The site on this protein-tyrosine-phosphatase from Alphaproteobacteria posed a mixed chemical problem: a binder had to cover aromatic and aliphatic side chains while accommodating the lysines and aspartates around them.

Target sequence: MERKIAKKKFKILMVCLGNICRSPMAQGAMEFMAKKNSLSLIVDSAGTQNWHFNKSPDQRAQNVATSKGWKISYQKARQILSSDFNNFDLIIGMDKSNIADIEKIRPKNSKTPVMLLLDFSNIKNKNLPDPYYTNDFEGVAKMIEIACDNLLVQYFNS

Starting minibinder, 84 residues: QEEEEEEDEEDEEERVRRLLPQLQLLLIVARYYNDGISEDEADKIFDKAFKRIVKKDGGIPPSALQYVKRKFRKFIKEYLKENQ

The predicted pose of the binder on its target:
């Protein structure tokens, strides 16, 4: 009788305010790129607020994601939990306000890194705009694409 | 004037603050692929990556380098302790 122990996969949590626009697109982009490069990554997303619990991503985000080959329509919004610090290897916020809210719920001894998505880009302003209010889903998706590609290339060596 | 010096010091501190998470992530990914990592191996990863990142962002003062090394070593000890 043989028991096979599955190798632990690297887990990334994408976090924005409502979990219906930015973090769903970032999750979809990262999943697409990981699959394209044969990388075994687990990606999930959450919001700092519970406003849209169990809702699908914003239709405008879905439309842009579809045009890029990112599959996000299956996702359901949820709020980030303190237990996510134990369950994920890396937590990524979309703007500095997200980072502040994430850090408020960090467990006492957790050392899980929390970083800004645009830290993986050359863009000076590291706050990813919220397209829910700006209506610029194409611009936000392009920034997401750049940052996720750089994250994968620089850190996962495909 | 002194305000200019404070702004330079704040820019330097902010630059160091942005560099540390990038170095931390390199350690985490390296540990993932190597199924564990020693402090010596973590130090080697730090030295190699730090030189590349500092070269990309320009020079960094020796005092800021020492600060980043101290914070990174603290992170290594705490992270390895929690993820053994």
């Amino acid at each position: 009788m043989e028991r096979k122990i599955a190798k632990k996969k690297f887990k990334i949590l994408m976090v924005c305010l409502g979990n219906i626009c930015r973090s769903p697109m970032a999750q979809g982009a990262m999943e697409f790129m990981a699959k394209k490069n044969s990388l075994s990554l687990i990606v999930d997303s959450a919001g700092t607020q519970n406003w849209h619990f169990n809702k699908s991503p914003d239709q405008r985000a879905q439309n842009v994601a579809t045009s890029k080959g990112w599959k996000i329509s299956y996702q359901k919004a949820r709020q980030i939990l303190s237990s996510d610090f134990n369950n994920f290897d890396l937590i990524i916020g979309m703007d500095k306000s997200n980072i502040a809210d994430i850090e408020k719920i960090r467990p006492k001894n957790s050392k899980t890194p929390v970083m800004l998505l645009l830290d993986f880009s050359n863009i000076k302003n590291k706050n990813l705009p919220d397209p829910y209010y700006t209506n610029d889903f194409e611009g936000v998706a392009k920034m997401i694409e750049i940052a996720c590609d750089n994250l994968l290339v620089q850190y996962f060596n495909s | 004037q002194e305000e200019e010096e404070e702004e330079d010091e704040e820019d330097e501190e902010e630059r160091v603050r942005r560099l540390l998470p990038q170095l931390q992530l390199l350690l985490i990914v390296a540990r993932y692929y190597n199924d564990g990592i020693s402090e010596d191996e973590a130090d080697k990863i730090f030295d190699k990556a730090f030189k590349r990142i500092v070269k990309k962002d320009g020079g960094i003062p020796p005092s800021a380098l020492q600060y980043v090394k101290r914070k990174f070593r603290k992170f290594i000890k705490e992270y390895l302790k929690e993820n053994q």

Every structure and outcome here was computed, so all are plausible predictions that no measurement has confirmed.

Helix 1 of the binder supplied most of the starting interface. Its Pro21, Leu25, Leu26, Ile28 and Val29 covered a hydrophobic patch formed by target Phe10, Leu90, Pro113, Met115, Phe120, Tyr155 and Phe156, while helix 3 reached target Lys111. Each candidate was made from, and compared with, the best design so far, called the parent.

## Candidate 1: Glu78Pro

Against the parent, Glu78Pro lost on predicted binding. In helix 3, Glu78 had formed a salt bridge with target Lys111, whereas the candidate could not be placed reliably on the target. Proline removes the charge and tends to break helices, and either effect could have been responsible.

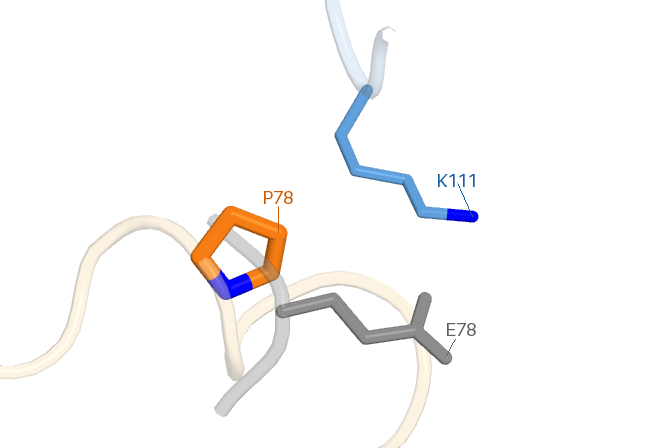
Glu78Pro overlaid on the parent's pose near target Lys111, with the old side chain gray, the new one orange and the target blue. Each close-up shows one of several predicted models, with close polar atoms joined by dashes; the description keeps to bonds found in a majority of the models.

## Candidate 2: Leu25Tyr and Tyr79Phe

With Leu25Tyr and Tyr79Phe, modelled binding worsened, and no dependable pose emerged. Binder Leu25 had nestled against target Leu90, Phe120 and Tyr155, where a larger ring bearing a hydroxyl may have fitted poorly. Binder Tyr79, in helix 3, had no lasting target contact, but its edit could not be cleared of blame.

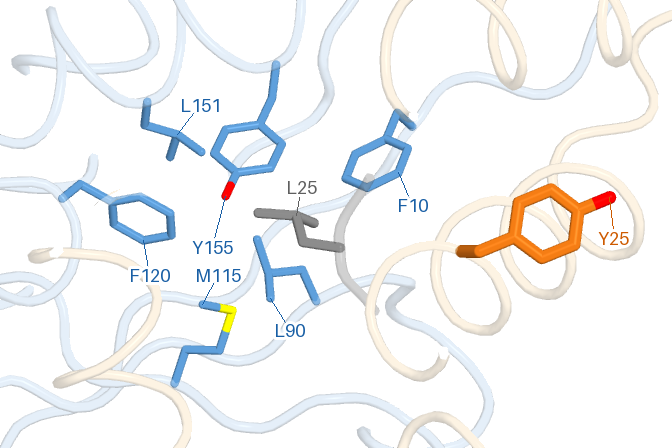
Leu25Tyr overlaid on the parent's pose among target Leu90, Phe120 and Tyr155.

## Candidate 3: Leu25Tyr and Leu26Met

The edits were Leu25Tyr and Leu26Met, and the computed verdict was destabilizing for binding. Both leucines had touched target Tyr155, and the new complex was too uncertain to interpret. A second loss involving tyrosine at binder position 25 strengthened the case against it, although it was never tried alone.

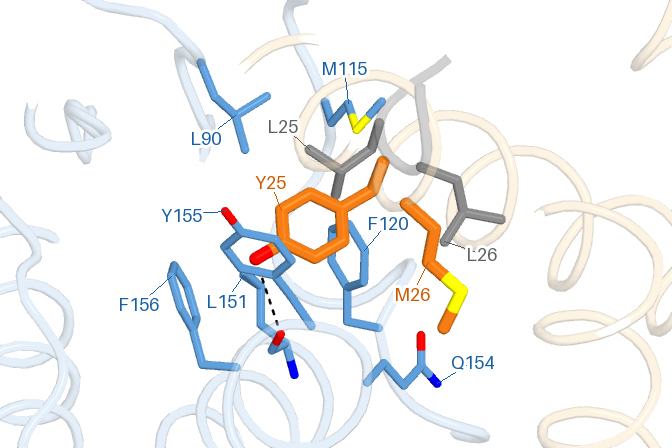
Leu25Tyr and Leu26Met near target Leu90, Phe120 and Tyr155.

## Candidate 4: Leu26Gly and Tyr32Asp

Consider Leu26Gly with Tyr32Asp, which was predicted to weaken binding and gave no trustworthy pose. Binder Leu26 had rested on target Tyr155, while binder Tyr32 had lain along target Lys8, Lys9 and Phe10, hydrogen-bonding to that loop's backbone. Both replacements offered less packing surface, and glycine may also have loosened helix 1.

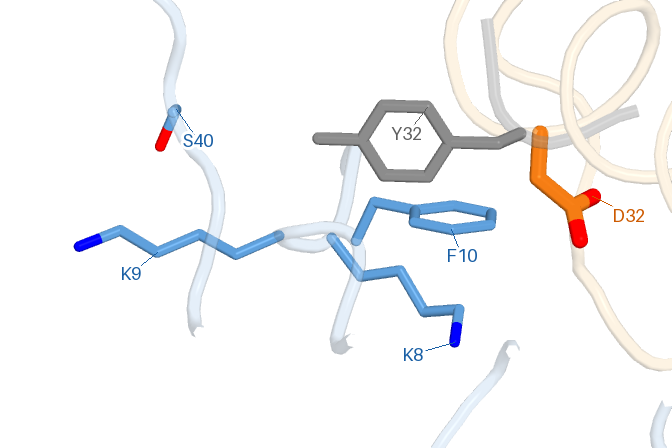
Tyr32Asp beside target Lys8, Lys9 and Phe10.

## Candidate 5: Tyr33Glu

Set against the parent, Tyr33Glu won on predicted binding. The helix 1 tyrosine had leaned on target Phe156, whereas glutamate only grazed target Lys7, Tyr155, Phe156 and Asn157. An acid may have suited this lysine-rich edge, but it formed no salt bridge, and the contacts did not readily explain the gain. This candidate became the parent.

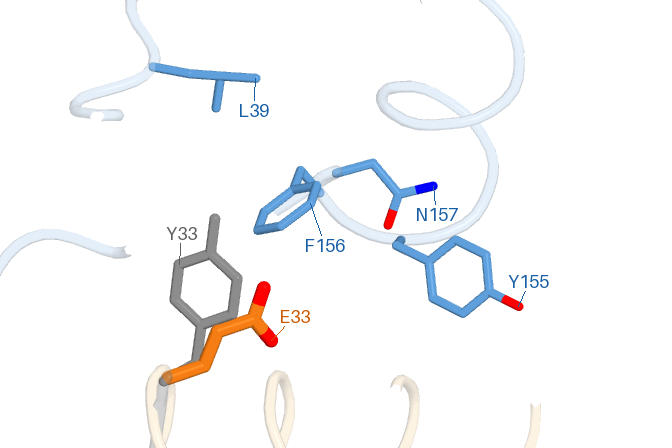
Tyr33Glu near target Tyr155, Phe156 and Asn157.

## Candidate 6: Gln22Glu and Leu80Val

After Gln22Glu and Leu80Val, modelled binding held about level. Binder position 22 stayed against target Met115, and position 80 made no stable contact with either side chain. Elsewhere, binder Gln24 and Ile28 gained contacts with target Pro113 and Asp89, perhaps offsetting lost packing between binder Glu78 and target Lys111. The parent was retained.

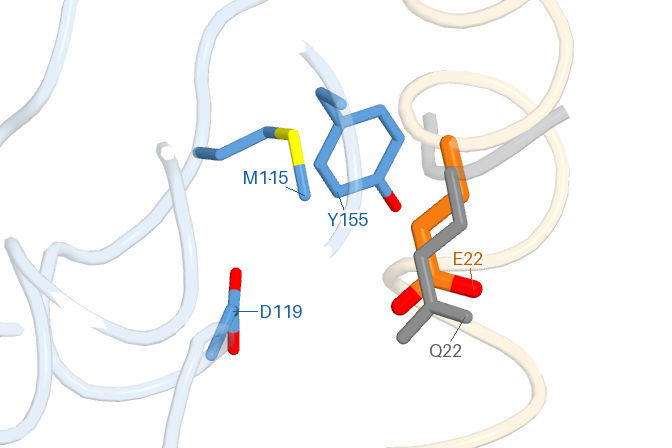
Gln22Glu near target Met115, Asp119 and Tyr155.

## Candidate 7: Gln24Trp and Val29Trp

For Gln24Trp with Val29Trp, the computed verdict was strongly destabilizing for binding. Binder Gln24 had only skimmed target Pro113, but binder Val29 had fitted against target Phe10, Tyr155 and Phe156. No credible pose remained. Tryptophan probably overcrowded the valine's space, though either edit could have contributed.

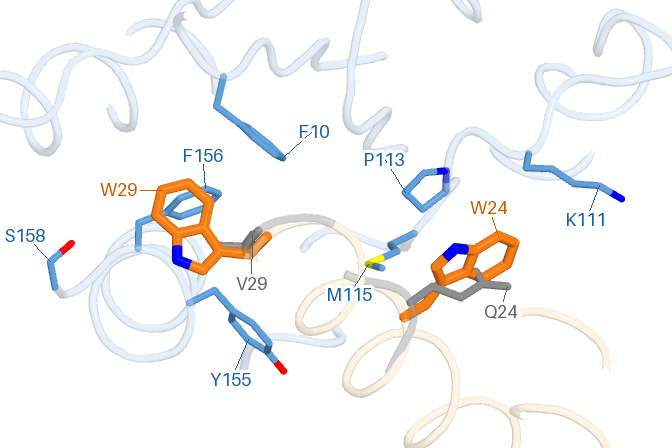
Val29Trp and Gln24Trp with target Phe10, Pro113, Tyr155 and Phe156.

## Candidate 8: Phe75Trp

Consider Phe75Trp, which was predicted to improve binding. Phenylalanine in helix 3 had lain against target Lys111. Tryptophan kept that contact and added a hydrogen bond to the lysine's backbone, and binder Tyr79 also settled against the lysine. The indole NH, a donor that phenylalanine lacks, plausibly explained the gain. The edit was carried forward.

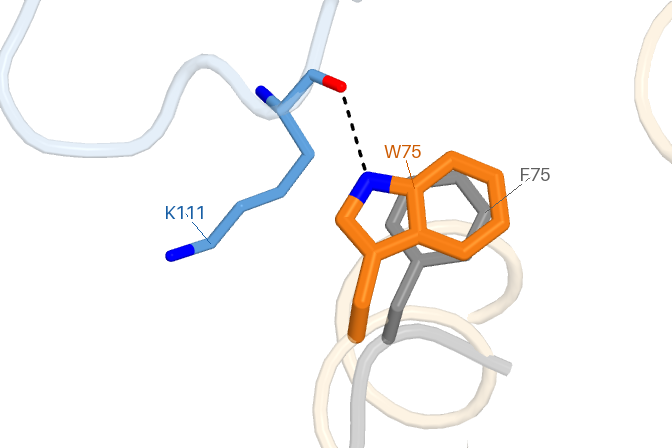
Phe75Trp beside target Lys111.

## Candidate 9: Glu14Thr and Arg18Tyr

Compared with the parent, Glu14Thr with Arg18Tyr lost on predicted binding. In helix 1, Glu14 had formed a salt bridge with target Lys96, and binder Arg18 had rested against target Asp119. Neither replacement held a contact. Each original residue had also sat near a like charge, but relieving that repulsion apparently did not cover the cost.

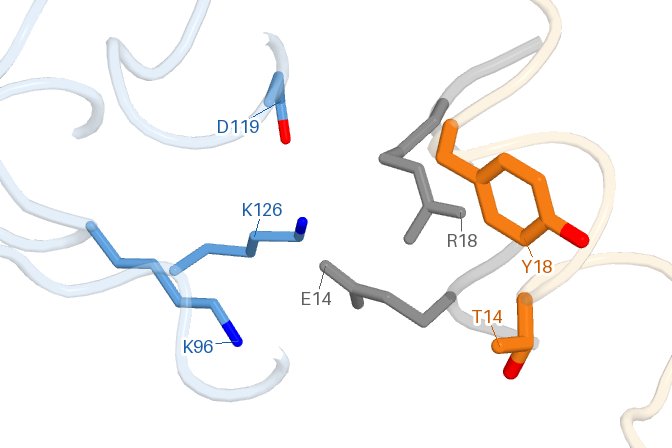
Arg18Tyr and Glu14Thr near target Lys96, Asp119 and Lys126.

## Candidate 10: Glu7Gln and Leu25Phe

With Glu7Gln and Leu25Phe, modelled binding worsened. Binder position 7 lost its salt bridge to target Lys124. At position 25, phenylalanine still met target Leu90 and Phe120 but traded Met115 and Tyr155 for Phe10 and Leu151. The salt bridge from binder Arg17 to target Asp119 also disappeared. The ring may have shifted the helix, though its effect could not be separated from the lost charge.

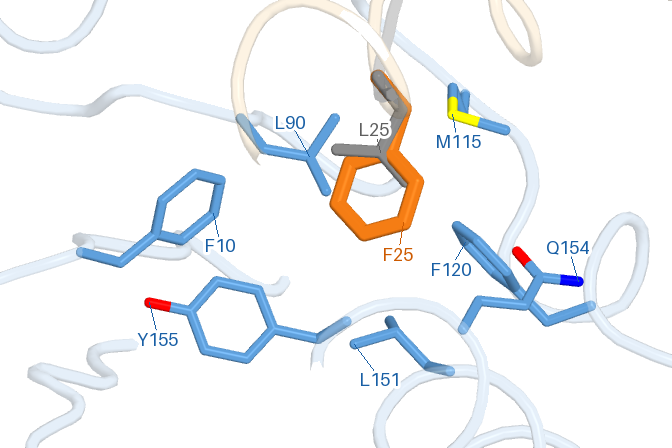
Leu25Phe among target Phe10, Leu90, Met115, Phe120, Leu151 and Tyr155.

## Candidate 11: Arg18Leu

The edit was Arg18Leu, and the computed verdict was roughly neutral for binding. Leucine preserved the packing against target Asp119 and removed a positive charge near target Lys126. This suggested that binder position 18 did not need its charge while the contact survived. The parent kept its arginine.

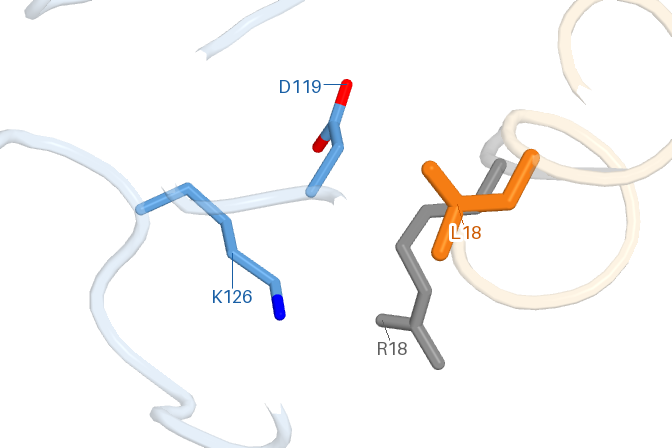
Arg18Leu near target Asp119 and Lys126.

## Candidate 12: Glu14Met and Tyr32Asp

Consider Glu14Met with Tyr32Asp, which was predicted to weaken binding greatly and left the pose unresolved. Methionine could not replace the salt bridge to target Lys96. Aspartate was probably too short to cover target Lys7 through Phe10 as tyrosine had, despite the attractive lysines. Both candidates carrying Tyr32Asp had now lost, each with a second edit.

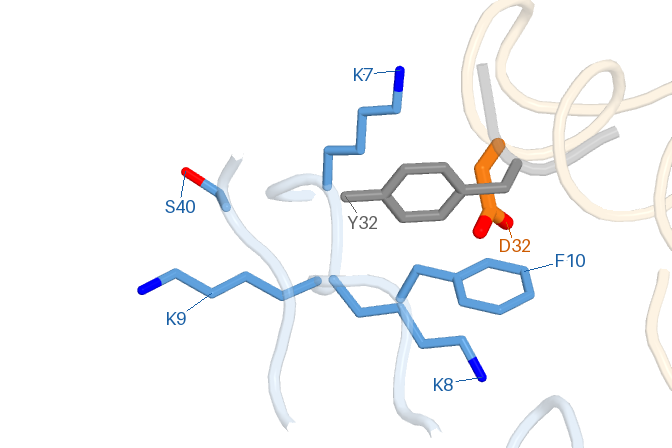
Tyr32Asp alongside target Lys7, Lys8, Lys9 and Phe10.

## Candidate 13: Arg31Phe and Arg52Lys

Against the parent, Arg31Phe with Arg52Lys came out ahead on predicted binding. Neither position, in helices 1 and 2 respectively, held a target contact before or after. Elsewhere, binder Tyr32 switched its hydrogen bond from the backbone of target Lys8 to target Asp89, binder Gln24 settled on target Pro113, and binder Leu25 exchanged target Met115 for Phe10. The benefit seemed indirect and could not be assigned to either edit. Both were carried forward.

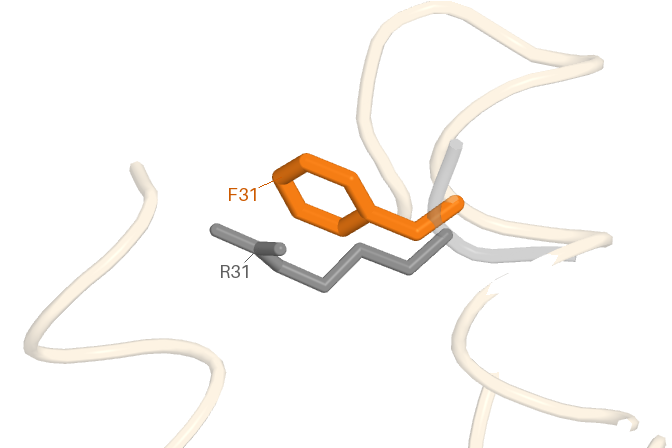
Arg31Phe, with no target residue close enough to draw.

## Candidate 14: Leu26Ala and Lys56Arg

Following Leu26Ala and Lys56Arg, modelled binding declined. Alanine still touched target Tyr155, and the helix 2 arginine brushed target Gln154, where lysine had made no lasting contact. Binder Gln24 lost its packing against target Pro113. Thinner coverage of the tyrosine ring by alanine was a plausible but unisolated cause.

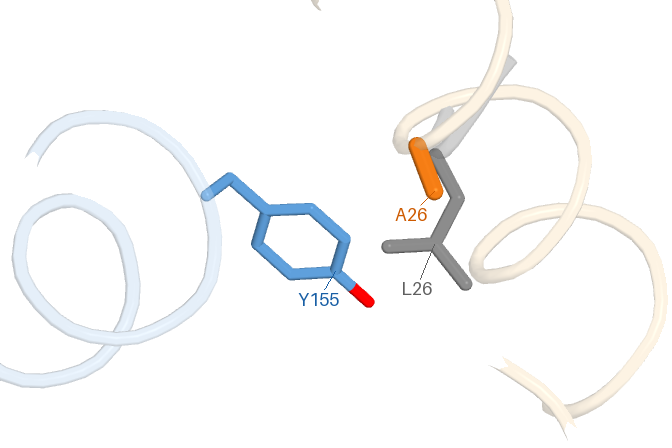
Leu26Ala beside target Tyr155.

## Candidate 15: Ile28Leu and Glu82Ser

For Ile28Leu with Glu82Ser, the computed verdict was destabilizing for binding. Leucine kept isoleucine's contacts with target Phe10 and Pro113, but binder Leu25 and Val29 both lost target Phe10, and Leu25 also lost target Leu90. The altered branching may have disturbed these neighbours. In helix 3, serine also gave up glutamate's faint contact with target Lys111.

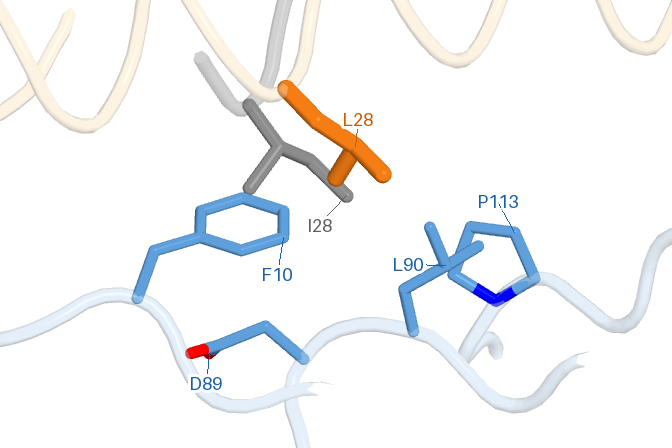
Ile28Leu among target Phe10, Asp89, Leu90 and Pro113.

## Candidate 16: Glu4Ala

Consider Glu4Ala, which left predicted binding about where it was. Near the start of helix 1, neither side chain engaged the target, consistent with a position outside the interface. The edit was not kept.

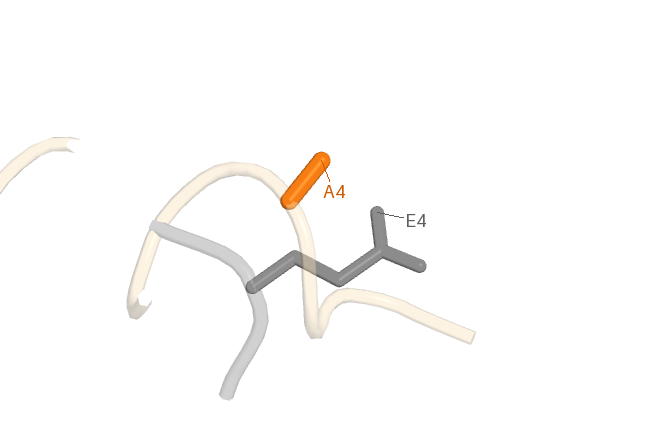
Glu4Ala, with no target residue near enough to show.

## Candidate 17: Val29Ile and Tyr32Asn

Relative to the parent, Val29Ile with Tyr32Asn fell behind on predicted binding. Isoleucine retained valine's contacts with target Phe10, Tyr155 and Phe156. Asparagine reached only target Lys8, giving up Lys9, Phe10 and the hydrogen bond to Asp89. The missing tyrosine was the likelier cause, though the bulkier isoleucine may have contributed.

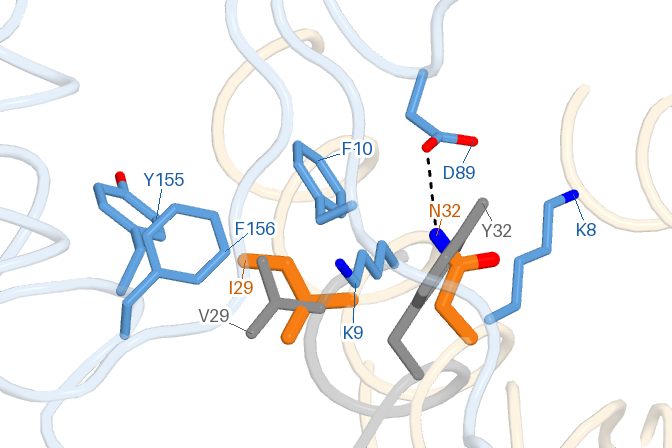
Tyr32Asn and Val29Ile near target Lys8, Phe10, Asp89, Tyr155 and Phe156.

## Candidate 18: Gln22Glu and Lys56Arg

With Gln22Glu and Lys56Arg, modelled binding improved. Glutamine had only grazed target Met115, Asp119 and Tyr155, whereas glutamate lay against Tyr155 and hydrogen-bonded to it. Binder position 56 held no contact before or after, and binder Arg17 gained packing against target Leu116. The new hydrogen bond was a plausible cause, but Gln22Glu had tied in candidate 6, so any benefit seemed to depend on the parent or the accompanying edit. Both edits were kept.

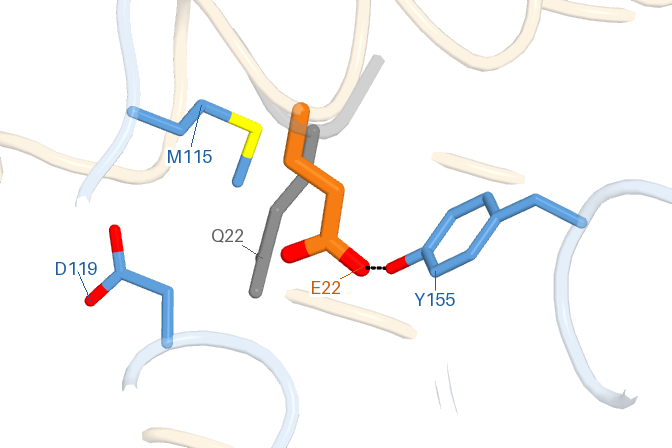
Gln22Glu with target Met115, Asp119 and Tyr155.

## The resulting design

Candidate 18 was the best overall, with predicted binding far better than that of the starting design and a confidently modelled interface. It carried Gln22Glu, Arg31Phe, Tyr33Glu, Arg52Lys, Lys56Arg and Phe75Trp.

Final sequence: QEEEEEEDEEDEEERVRRLLPELQLLLIVAFYENDGISEDEADKIFDKAFKKIVKRDGGIPPSALQYVKRKFRKWIKEYLKENQ

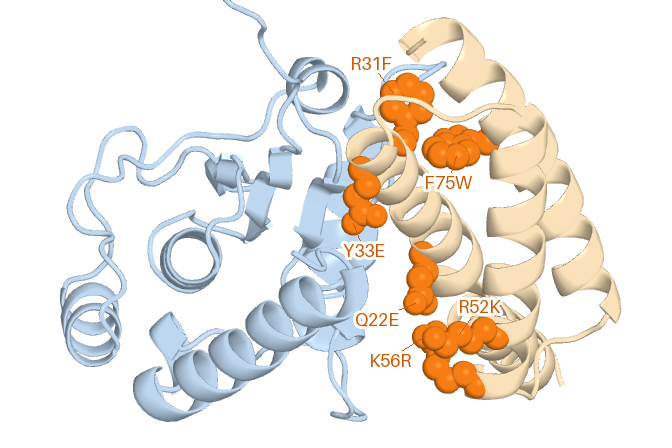
The final complex, with the target pale blue, the binder pale orange and side chains that differ from the start as orange spheres.

## What the target wanted

The predictions favored an aliphatic helix face, binder Leu25, Leu26, Ile28 and Val29, over the patch around target Phe10, Leu90, Phe120 and Tyr155. At the edges, they favored side chains that both packed and hydrogen-bonded: binder Tyr32 between the target's Lys8 loop and Asp89, binder Trp75 at target Lys111 and, in the final context, binder Glu22 at target Tyr155. Salt bridges completed the interface, joining binder Glu14 to target Lys96, binder Arg17 to target Asp119, and binder Glu78 and Glu82 to target Lys111. Only Tyr33Glu and Phe75Trp improved predicted binding as isolated edits.

The predictions disfavored proline at binder position 78. Less certainly, because the edits came in pairs, they also disfavored aromatic rings at 25 or 29, very small residues at 26, leucine at 28, short polar residues at 32 and removal of the acids at 7 or 14. Overall, they favored keeping the aliphatic center and its flanking salt bridges intact while refining the polar contacts around them.